Engineer: What is the target, and where does the binder sit on it?

Analyst: It is proteasome assembly chaperone 3 from Trichosporonaceae, or possibly one domain of it. The site spans several largely hydrophobic strands and nearby loops, one of them acidic.

Engineer: Here is the target sequence: MSLLEESFDAPAPAPAPLPAAPPAPIQTFSLRREIGGLPTELLIQSFDDRILIVVTQSGKVGCLTQASLPQVHQLLAPPSSAPSDAQLAALPPPPASIALTPLLGSPPDAALHDLYVSQIATLVWWALQLAHAPRRAVVVGLALKNIGDGVTDEQRTRFGGVMDMVAAWPGPL

The starting design is a 64-residue minibinder: GLTKEEAKEKYAKEYGVKYFTEIFVLDKKGKIAVLYQAEDVELLFIFYFDKDDYYLDKRIYQIN

Predicted complex (target, then binder):
Amino acid sequence: MSLLEESFDAPAPAPAPLPAAPPAPIQTFSLRREIGGLPTELLIQSFDDRILIVVTQSGKVGCLTQASLPQVHQLLAPPSSAPSDAQLAALPPPPASIALTPLLGSPPDAALHDLYVSQIATLVWWALQLAHAPRRAVVVGLALKNIGDGVTDEQRTRFGGVMDMVAAWPGPL
Amino acid sequence: GLTKEEAKEKYAKEYGVKYFTEIFVLDKKGKIAVLYQAEDVELLFIFYFDKDDYYLDKRIYQIN
């Protein structure tokens, strides 16, 4: 009896993990959160020459835009201190030299769309730089419900919520 | 497993796509993702293939 207990106190087979979903064909970072009461999904996939990122509140890709920045253009670090509500304030500033190429779709507010895409891409490039990974073009799918709707505080919450999700990406693994 | 053309045919039939327009190809160590516009049904398809061009998975988004 004690022999069996010692044998079975050795690692009983770890319970077989439930069959995991098959590994994704490409390593994928994903998050789901609510922003302003709207379910929001993030997908990031890292490829050899591009990063694909999709931010969607409706299962749509919305508009697909490529952002590129030559490697020679240096990114400025985020500010070292942030305001007291600061989950957003430490964003790396987007370079003015970002080239945006429309690939698919037409945004209802092009200036605001370009601001989101530029900041998203800059966060991706900053994460690549911290990981010592080569800079790559970023293909951004952005489908926010009512991107320009609401008063200034709602717009700020939407923008900041999206950037908090993107900033959670630890970089390519 | 399905070849690239078999996967395109299968999902074209399922979603009523008349044809796919390739937007571009993304590569990671011989695994690829191909983004197709299916304009007639306003969908974006991302198909994932292994290094031998066998279908692995897909993602589908509505455009707009």
């Amino acid at each position: 009896m004690s022999l069996l207990e010692e044998s079975f106190d050795a690692p009983a087979p770890a319970p077989a993990p439930l069959p995991a979903a098959p590994p994704a064909p490409i390593q994928t970072f994903s998050l789901r959160r609510e922003i302003g009461g709207l379910p929001t999904e993030l997908l990031i996939q890292s490829f050899d020459d591009r990063i694909l990122i999709v931010v969607t509140q409706s299962g749509k890709v919305g508009c697909l835009t490529q952002a590129s920045l030559p490697q020679v253009h240096q990114l400025l670090a985020p500010p070292s201190s942030a305001p007291s509500d600061a989950q957003l304030a430490a964003l790396p500033p987007p370079p003015a030299s970002i080239a945006l190429t429309p690939l698919l779709g037409s945004p209802p507010d092009a200036a605001l769309h370009d601001l989101y895409v530029s900041q998203i891409a800059t966060l991706v490039w900053w994460a690549l730089q911290l990981a010592h990974a080569p800079r790559r073009a970023v293909v951004v799918g952005l489908a926010l419900k009512n991107i320009g709707d609401g008063v200034t505080d709602e717009q700020r919450t939407r923008f900041g919520g999206v950037m908090d999700m993107v900033a959670a990406w630890p970089g390519p693994l | 497993g399905l070849t690239k053309e078999e996967a395109k045919e299968k999902y074209a039939k399922e979603y009523g796509v008349k044809y796919f327009t390739e937007i571009f190809v993304l590569d990671k160590k011989g695994k690829i993702a191909v983004l197709y516009q299916a304009e007639d049904v306003e969908l974006l398809f991302i198909f994932y293939f292994d290094k031998d061009d066998y279908y692995l998975d897909k993602r589908i988004y509505q455009i707009n």

What are the comparisons based on?

Analyst: Every structure and outcome is computed, and none is confirmed by experiment. Each mutant is compared with the working design, the best one so far.

Engineer: If we change the binder's Y to Q at position 48, do we lose affinity?

Analyst: Yes, predicted affinity falls, so Y48 stays. From strand 3, tyrosine lies against the target's P25, I26 and Q45 and hydrogen-bonds to Q45. Glutamine reaches only I26, bonding to its backbone, which apparently cannot replace the ring's broad contact.

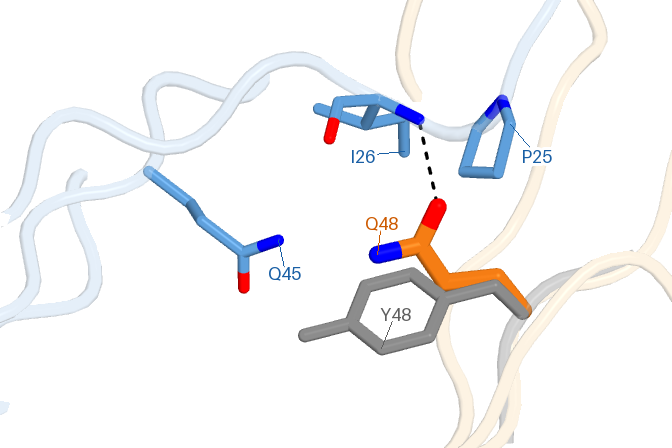
Y to Q at position 48, with the old binder laid onto the new pose, the old side chain gray, the new one orange and target P25, I26 and Q45 blue. Here and below, any dashes link polar atoms that lie close in one sampled model; the discussion ignores those that don't recur across predictions.

Engineer: Claim: N to K at position 64 makes a better binder. Agree or disagree?

Analyst: Disagree; the prediction is about equal, and N64 remains. Either terminal residue hydrogen-bonds to the target's K60 through its own backbone, so the side chain probably matters little.

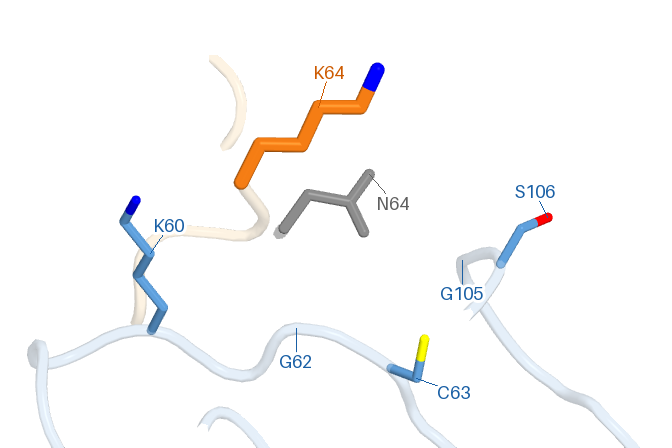
N to K at position 64, with target K60, G62 and S106.

Engineer: Does A to L at position 33 cost us anything?

Analyst: Yes, a great deal of predicted binding, so we keep A33. This strand 2 alanine rests against the target's F47. The mutant cannot be placed reliably, so crowding by leucine is only an inference.

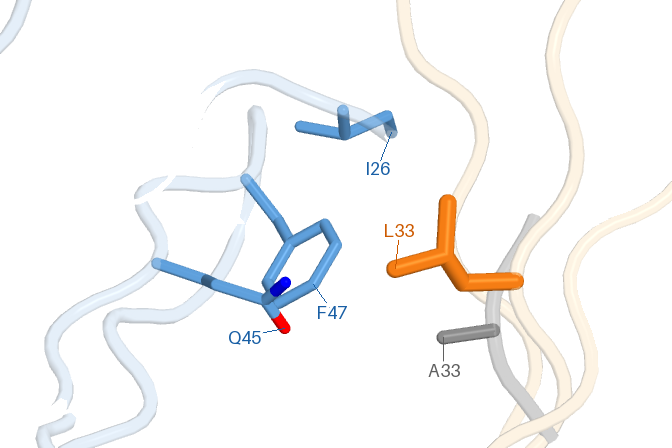
A to L at position 33, with target I26, Q45 and F47.

Engineer: Verdict on D to R at position 27?

Analyst: Beneficial in the prediction, and R27 enters the working design. Both residues pair strand 1's backbone with that of the target's D48, but aspartate puts a negative charge beside that acid. Removing the repulsion plausibly helps. The binder's K31 also gains contact with target I26.

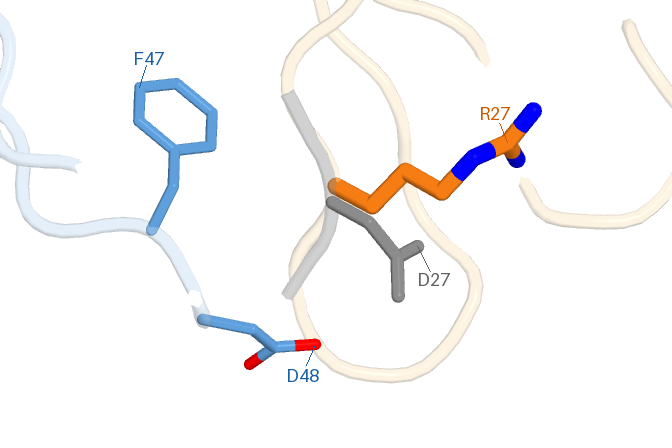
D to R at position 27, with target F47 and D48.

Engineer: True or false: I to W at position 60 would cost some binding.

Analyst: False; predicted binding is retained, and I60 stays. At this strand 4 position, neither side chain touches the target consistently.

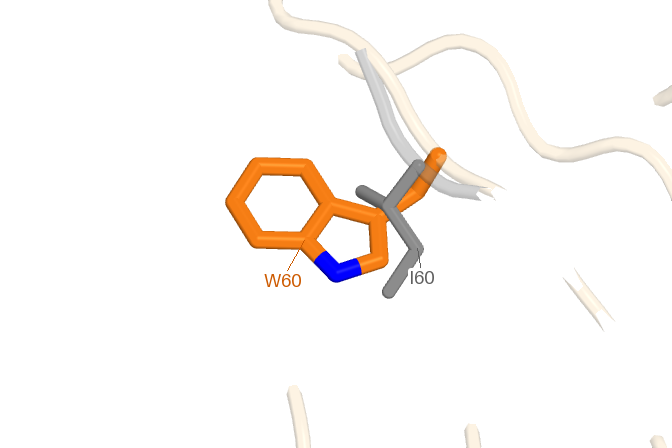
I to W at position 60, with no target residue near enough to draw.

Engineer: If we change Q to P at position 62, do we lose affinity?

Analyst: No, affinity is expected to hold. Proline preserves strand 4's contact with target K60 and its backbone bond to V61. It lacks an amide hydrogen, and the bond to target G59 disappears. New contacts from the binder's R27 and K28 to the acidic loop may compensate. We keep Q62.

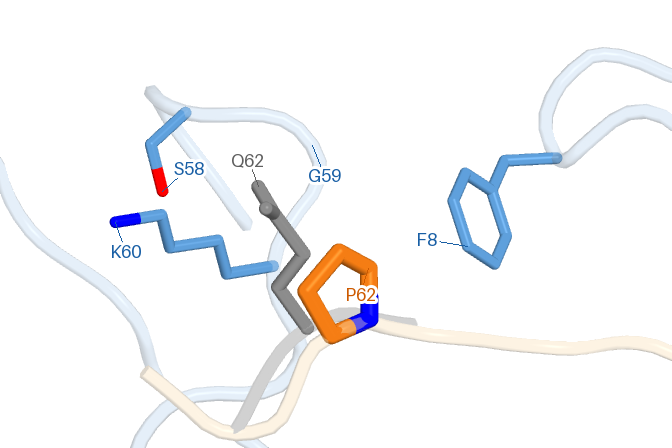
Q to P at position 62, with target S58, G59 and K60.

Engineer: Claim: L to I at position 44 improves on the working design. Agree or disagree?

Analyst: Disagree; the mutant is modelled as about equal, so L44 remains. On strand 3, leucine meets the target's V61 and L64, while isoleucine meets V61 and L104, seemingly an even hydrophobic trade. Elsewhere, binder Q37 leaves target L104, and binder V25 gains a backbone bond to target R50.

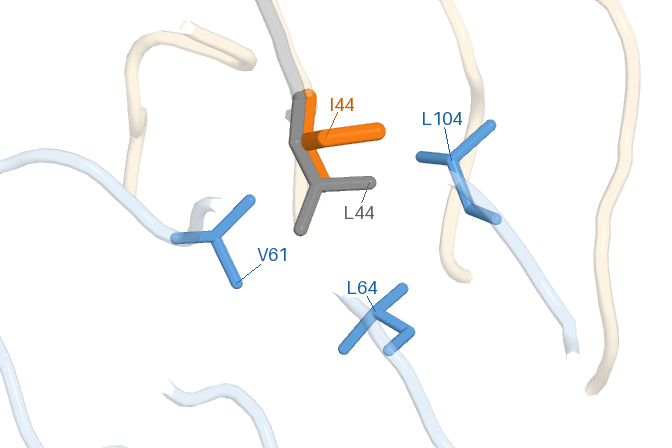
L to I at position 44, with target V61, L64 and L104.

Engineer: Does I to Y at position 32 cost us any binding?

Analyst: No, it gains predicted binding, and Y32 is carried forward. Neither residue at this strand 2 position has a lasting target contact, so direct contacts do not explain the gain. The effect may be indirect, since the binder's V25 and R27 gain backbone bonds to target R50 and D49, and its K28 meets target D48.

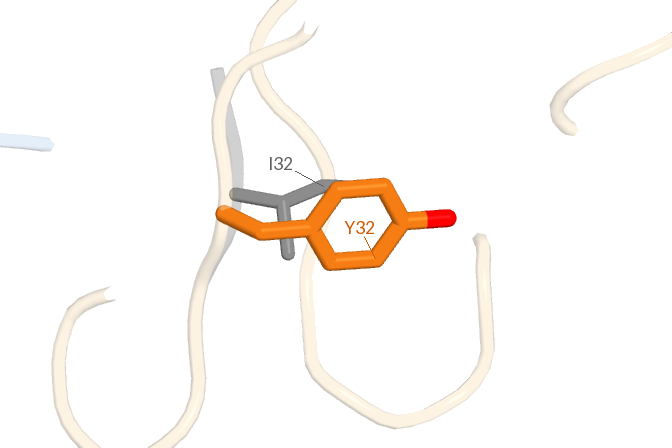
I to Y at position 32, with no target residue near enough to draw.

Engineer: Verdict on F to I at position 24?

Analyst: Predicted to be beneficial, so I24 joins the working design. Phenylalanine on strand 1 touches the target's L103 and V139, whereas isoleucine leans on its R50. Binder V25 loses its bond to R50, and binder Y61 loses contact with target K60. Beta-branched residues suit strands, which may help, but the contacts offer no clear explanation.

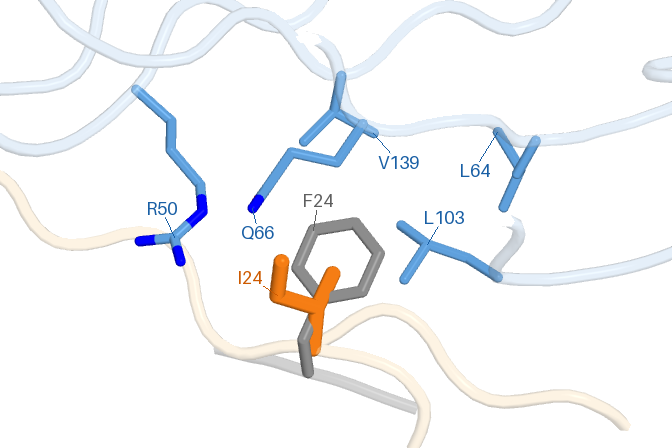
F to I at position 24, with target R50, L103 and V139.

Engineer: True or false: V to I at position 25 would weaken binding.

Analyst: False; computed binding is about the same, and V25 stays. Both strand 1 residues merely graze the target's D49, so the extra carbon seems to have little to do.

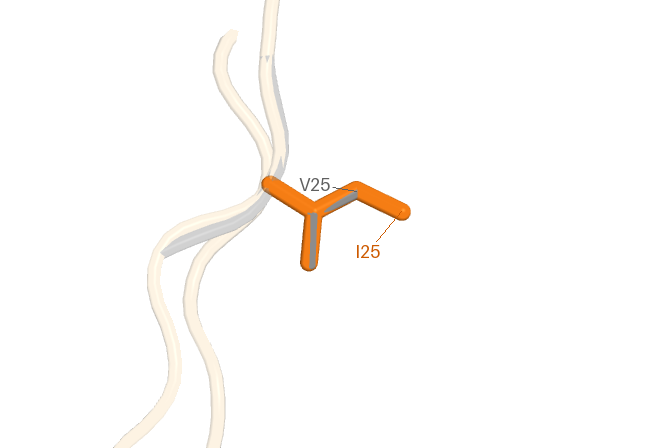
V to I at position 25, with no target residue near enough to draw.

Engineer: If we change L to W at position 26, do we lose affinity?

Analyst: Yes, predicted affinity falls sharply, so L26 stays. Leucine on strand 1 nestles among the target's F47, R50 and L52. Tryptophan keeps those partners and adds V139, but other contacts rearrange: some form, while binder K28 loses target D48 and binder I63 loses target L104. The bulky ring probably strains the wider fit.

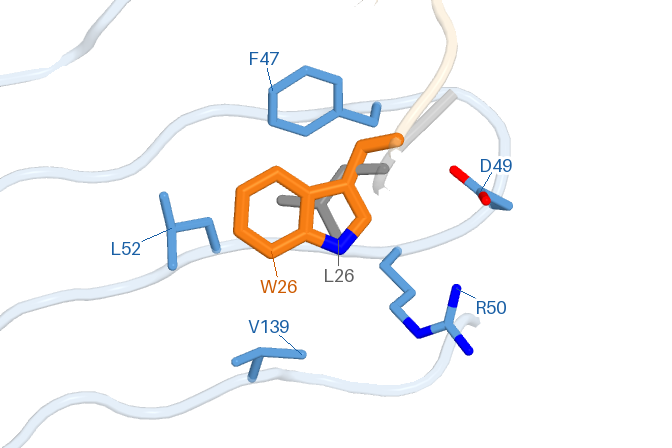
L to W at position 26, with target F47, R50, L52 and V139.

Engineer: Claim: K to A at position 28 gives a better binder. Agree or disagree?

Analyst: Disagree; predicted binding is about equal, and we keep K28. This strand 1 lysine touches the target's I26, F47 and D48 and hydrogen-bonds to the backbone of its S46. Alanine retains only F47, suggesting that the other contacts add little overall.

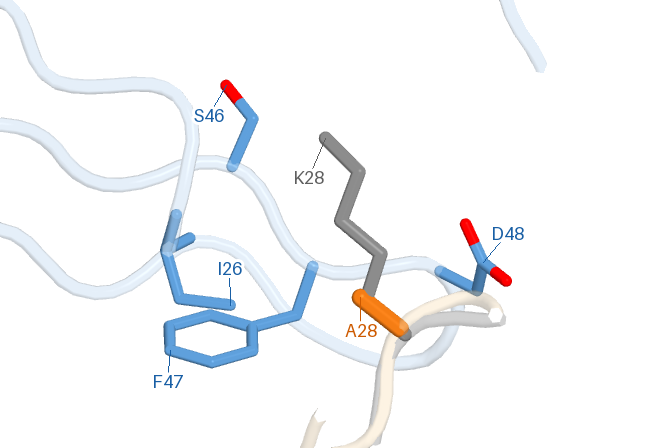
K to A at position 28, with target I26, S46, F47 and D48.

Engineer: Does L to D at position 26 cost us anything?

Analyst: Yes, the predicted loss is large, and the mutation is dropped. No dependable bound arrangement emerges. Aspartate presumably sacrifices leucine's packing against target F47, R50 and L52 while bringing a negative charge near the acidic loop.

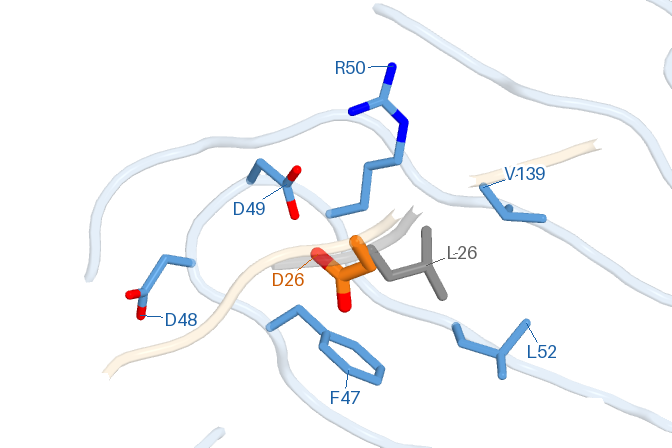
L to D at position 26, with the mutant laid onto the earlier design's pose beside target F47, D48, D49, R50 and L52.

Engineer: Verdict on Y to F at position 61?

Analyst: Neutral in the prediction, so Y61 remains. Either ring on strand 4 covers the target's V54 and V61, and phenylalanine also touches its K60. The binder's Q62 and N64 lose backbone bonds to target G59 and K60, yet the hydroxyl appears dispensable.

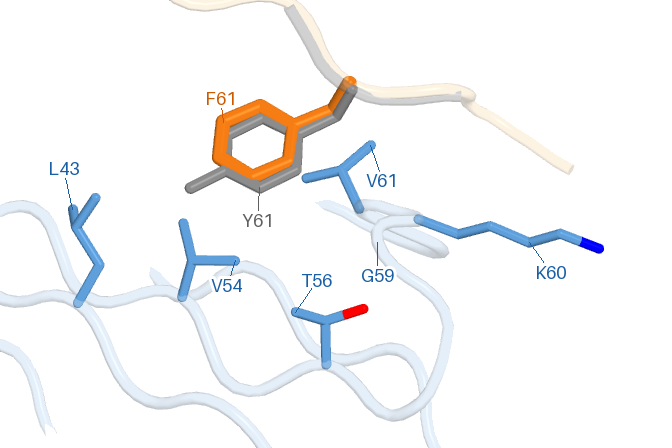
Y to F at position 61, with target V54, K60 and V61.

Engineer: True or false: A to W at position 33 would cost some binding.

Analyst: True, and the predicted loss is severe, so A33 stays. Tryptophan reaches target I26 as well as F47, but the binder shifts. Its R27 loses the bond to target D49, and its K31 loses target P25 and I26. Together with the leucine mutant, this suggests room for only a small residue.

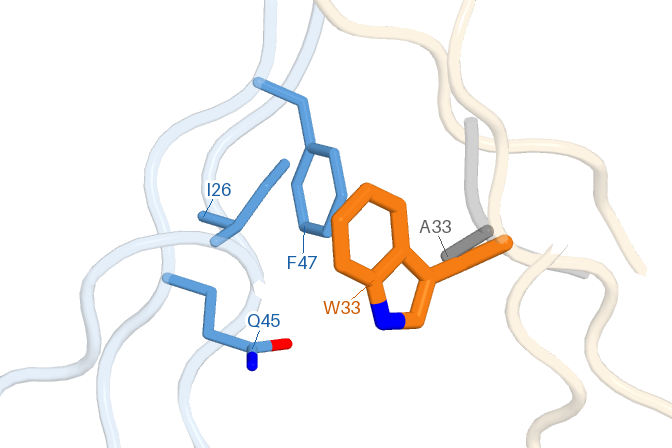
A to W at position 33, with target I26, Q45 and F47.

Engineer: If we change L to K at position 44, do we lose affinity?

Analyst: Yes, modelled affinity drops steeply, and L44 stays. Lysine touches target V61 and bonds to its backbone, but trades L64 for L104. Isoleucine makes that trade harmlessly, so the likelier problem is a charge in a hydrophobic patch. Binder I63 also loses its backbone bond to target G62 and its contact with L104.

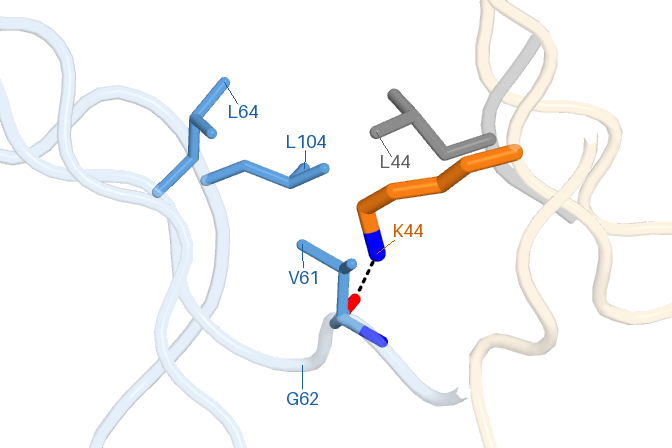
L to K at position 44, with target V61, G62, L64 and L104.

Engineer: Which design ranks highest overall?

Analyst: The one combining D to R at position 27, I to Y at position 32 and F to I at position 24. It is predicted to bind far better than the start, with a confidently modelled interface.

Its sequence is: GLTKEEAKEKYAKEYGVKYFTEIIVLRKKGKYAVLYQAEDVELLFIFYFDKDDYYLDKRIYQIN

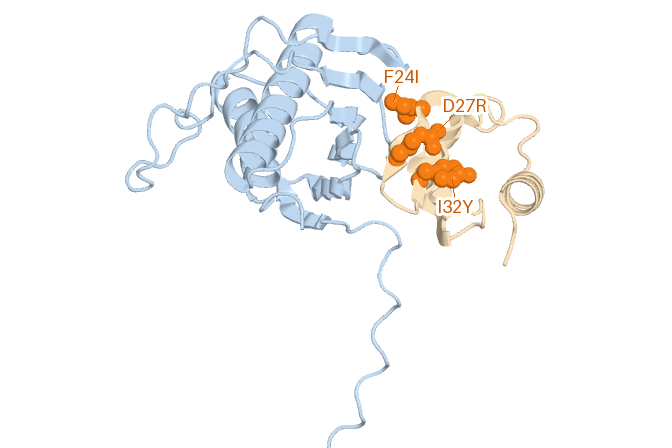
The final complex, with the target pale blue, the binder pale orange and the changed side chains I24, R27 and Y32 as orange spheres.

Engineer: What does this target want from a binder?

Analyst: The predictions favor snug packing between two backbone anchors, with binder position 27 pairing with target D48, and positions 62 and 63 with the target's G59 to G62 loop. They favor leucine at 26 and a small alanine at 33 around target F47, leucine or isoleucine at 44 against target V61, and tyrosine at 48 against target P25, I26 and Q45. Either tyrosine or phenylalanine serves at 61. Arginine is preferred to aspartate at 27, while isoleucine at 24 and tyrosine at 32 help for less obvious reasons. The mutations at 25, 28, 60, 62 and 64 make little difference.

The predictions disfavor negative charge near the target's acidic loop, charged residues in the hydrophobic positions 26 and 44, added bulk at 26 or 33, and trading the ring at 48 for glutamine.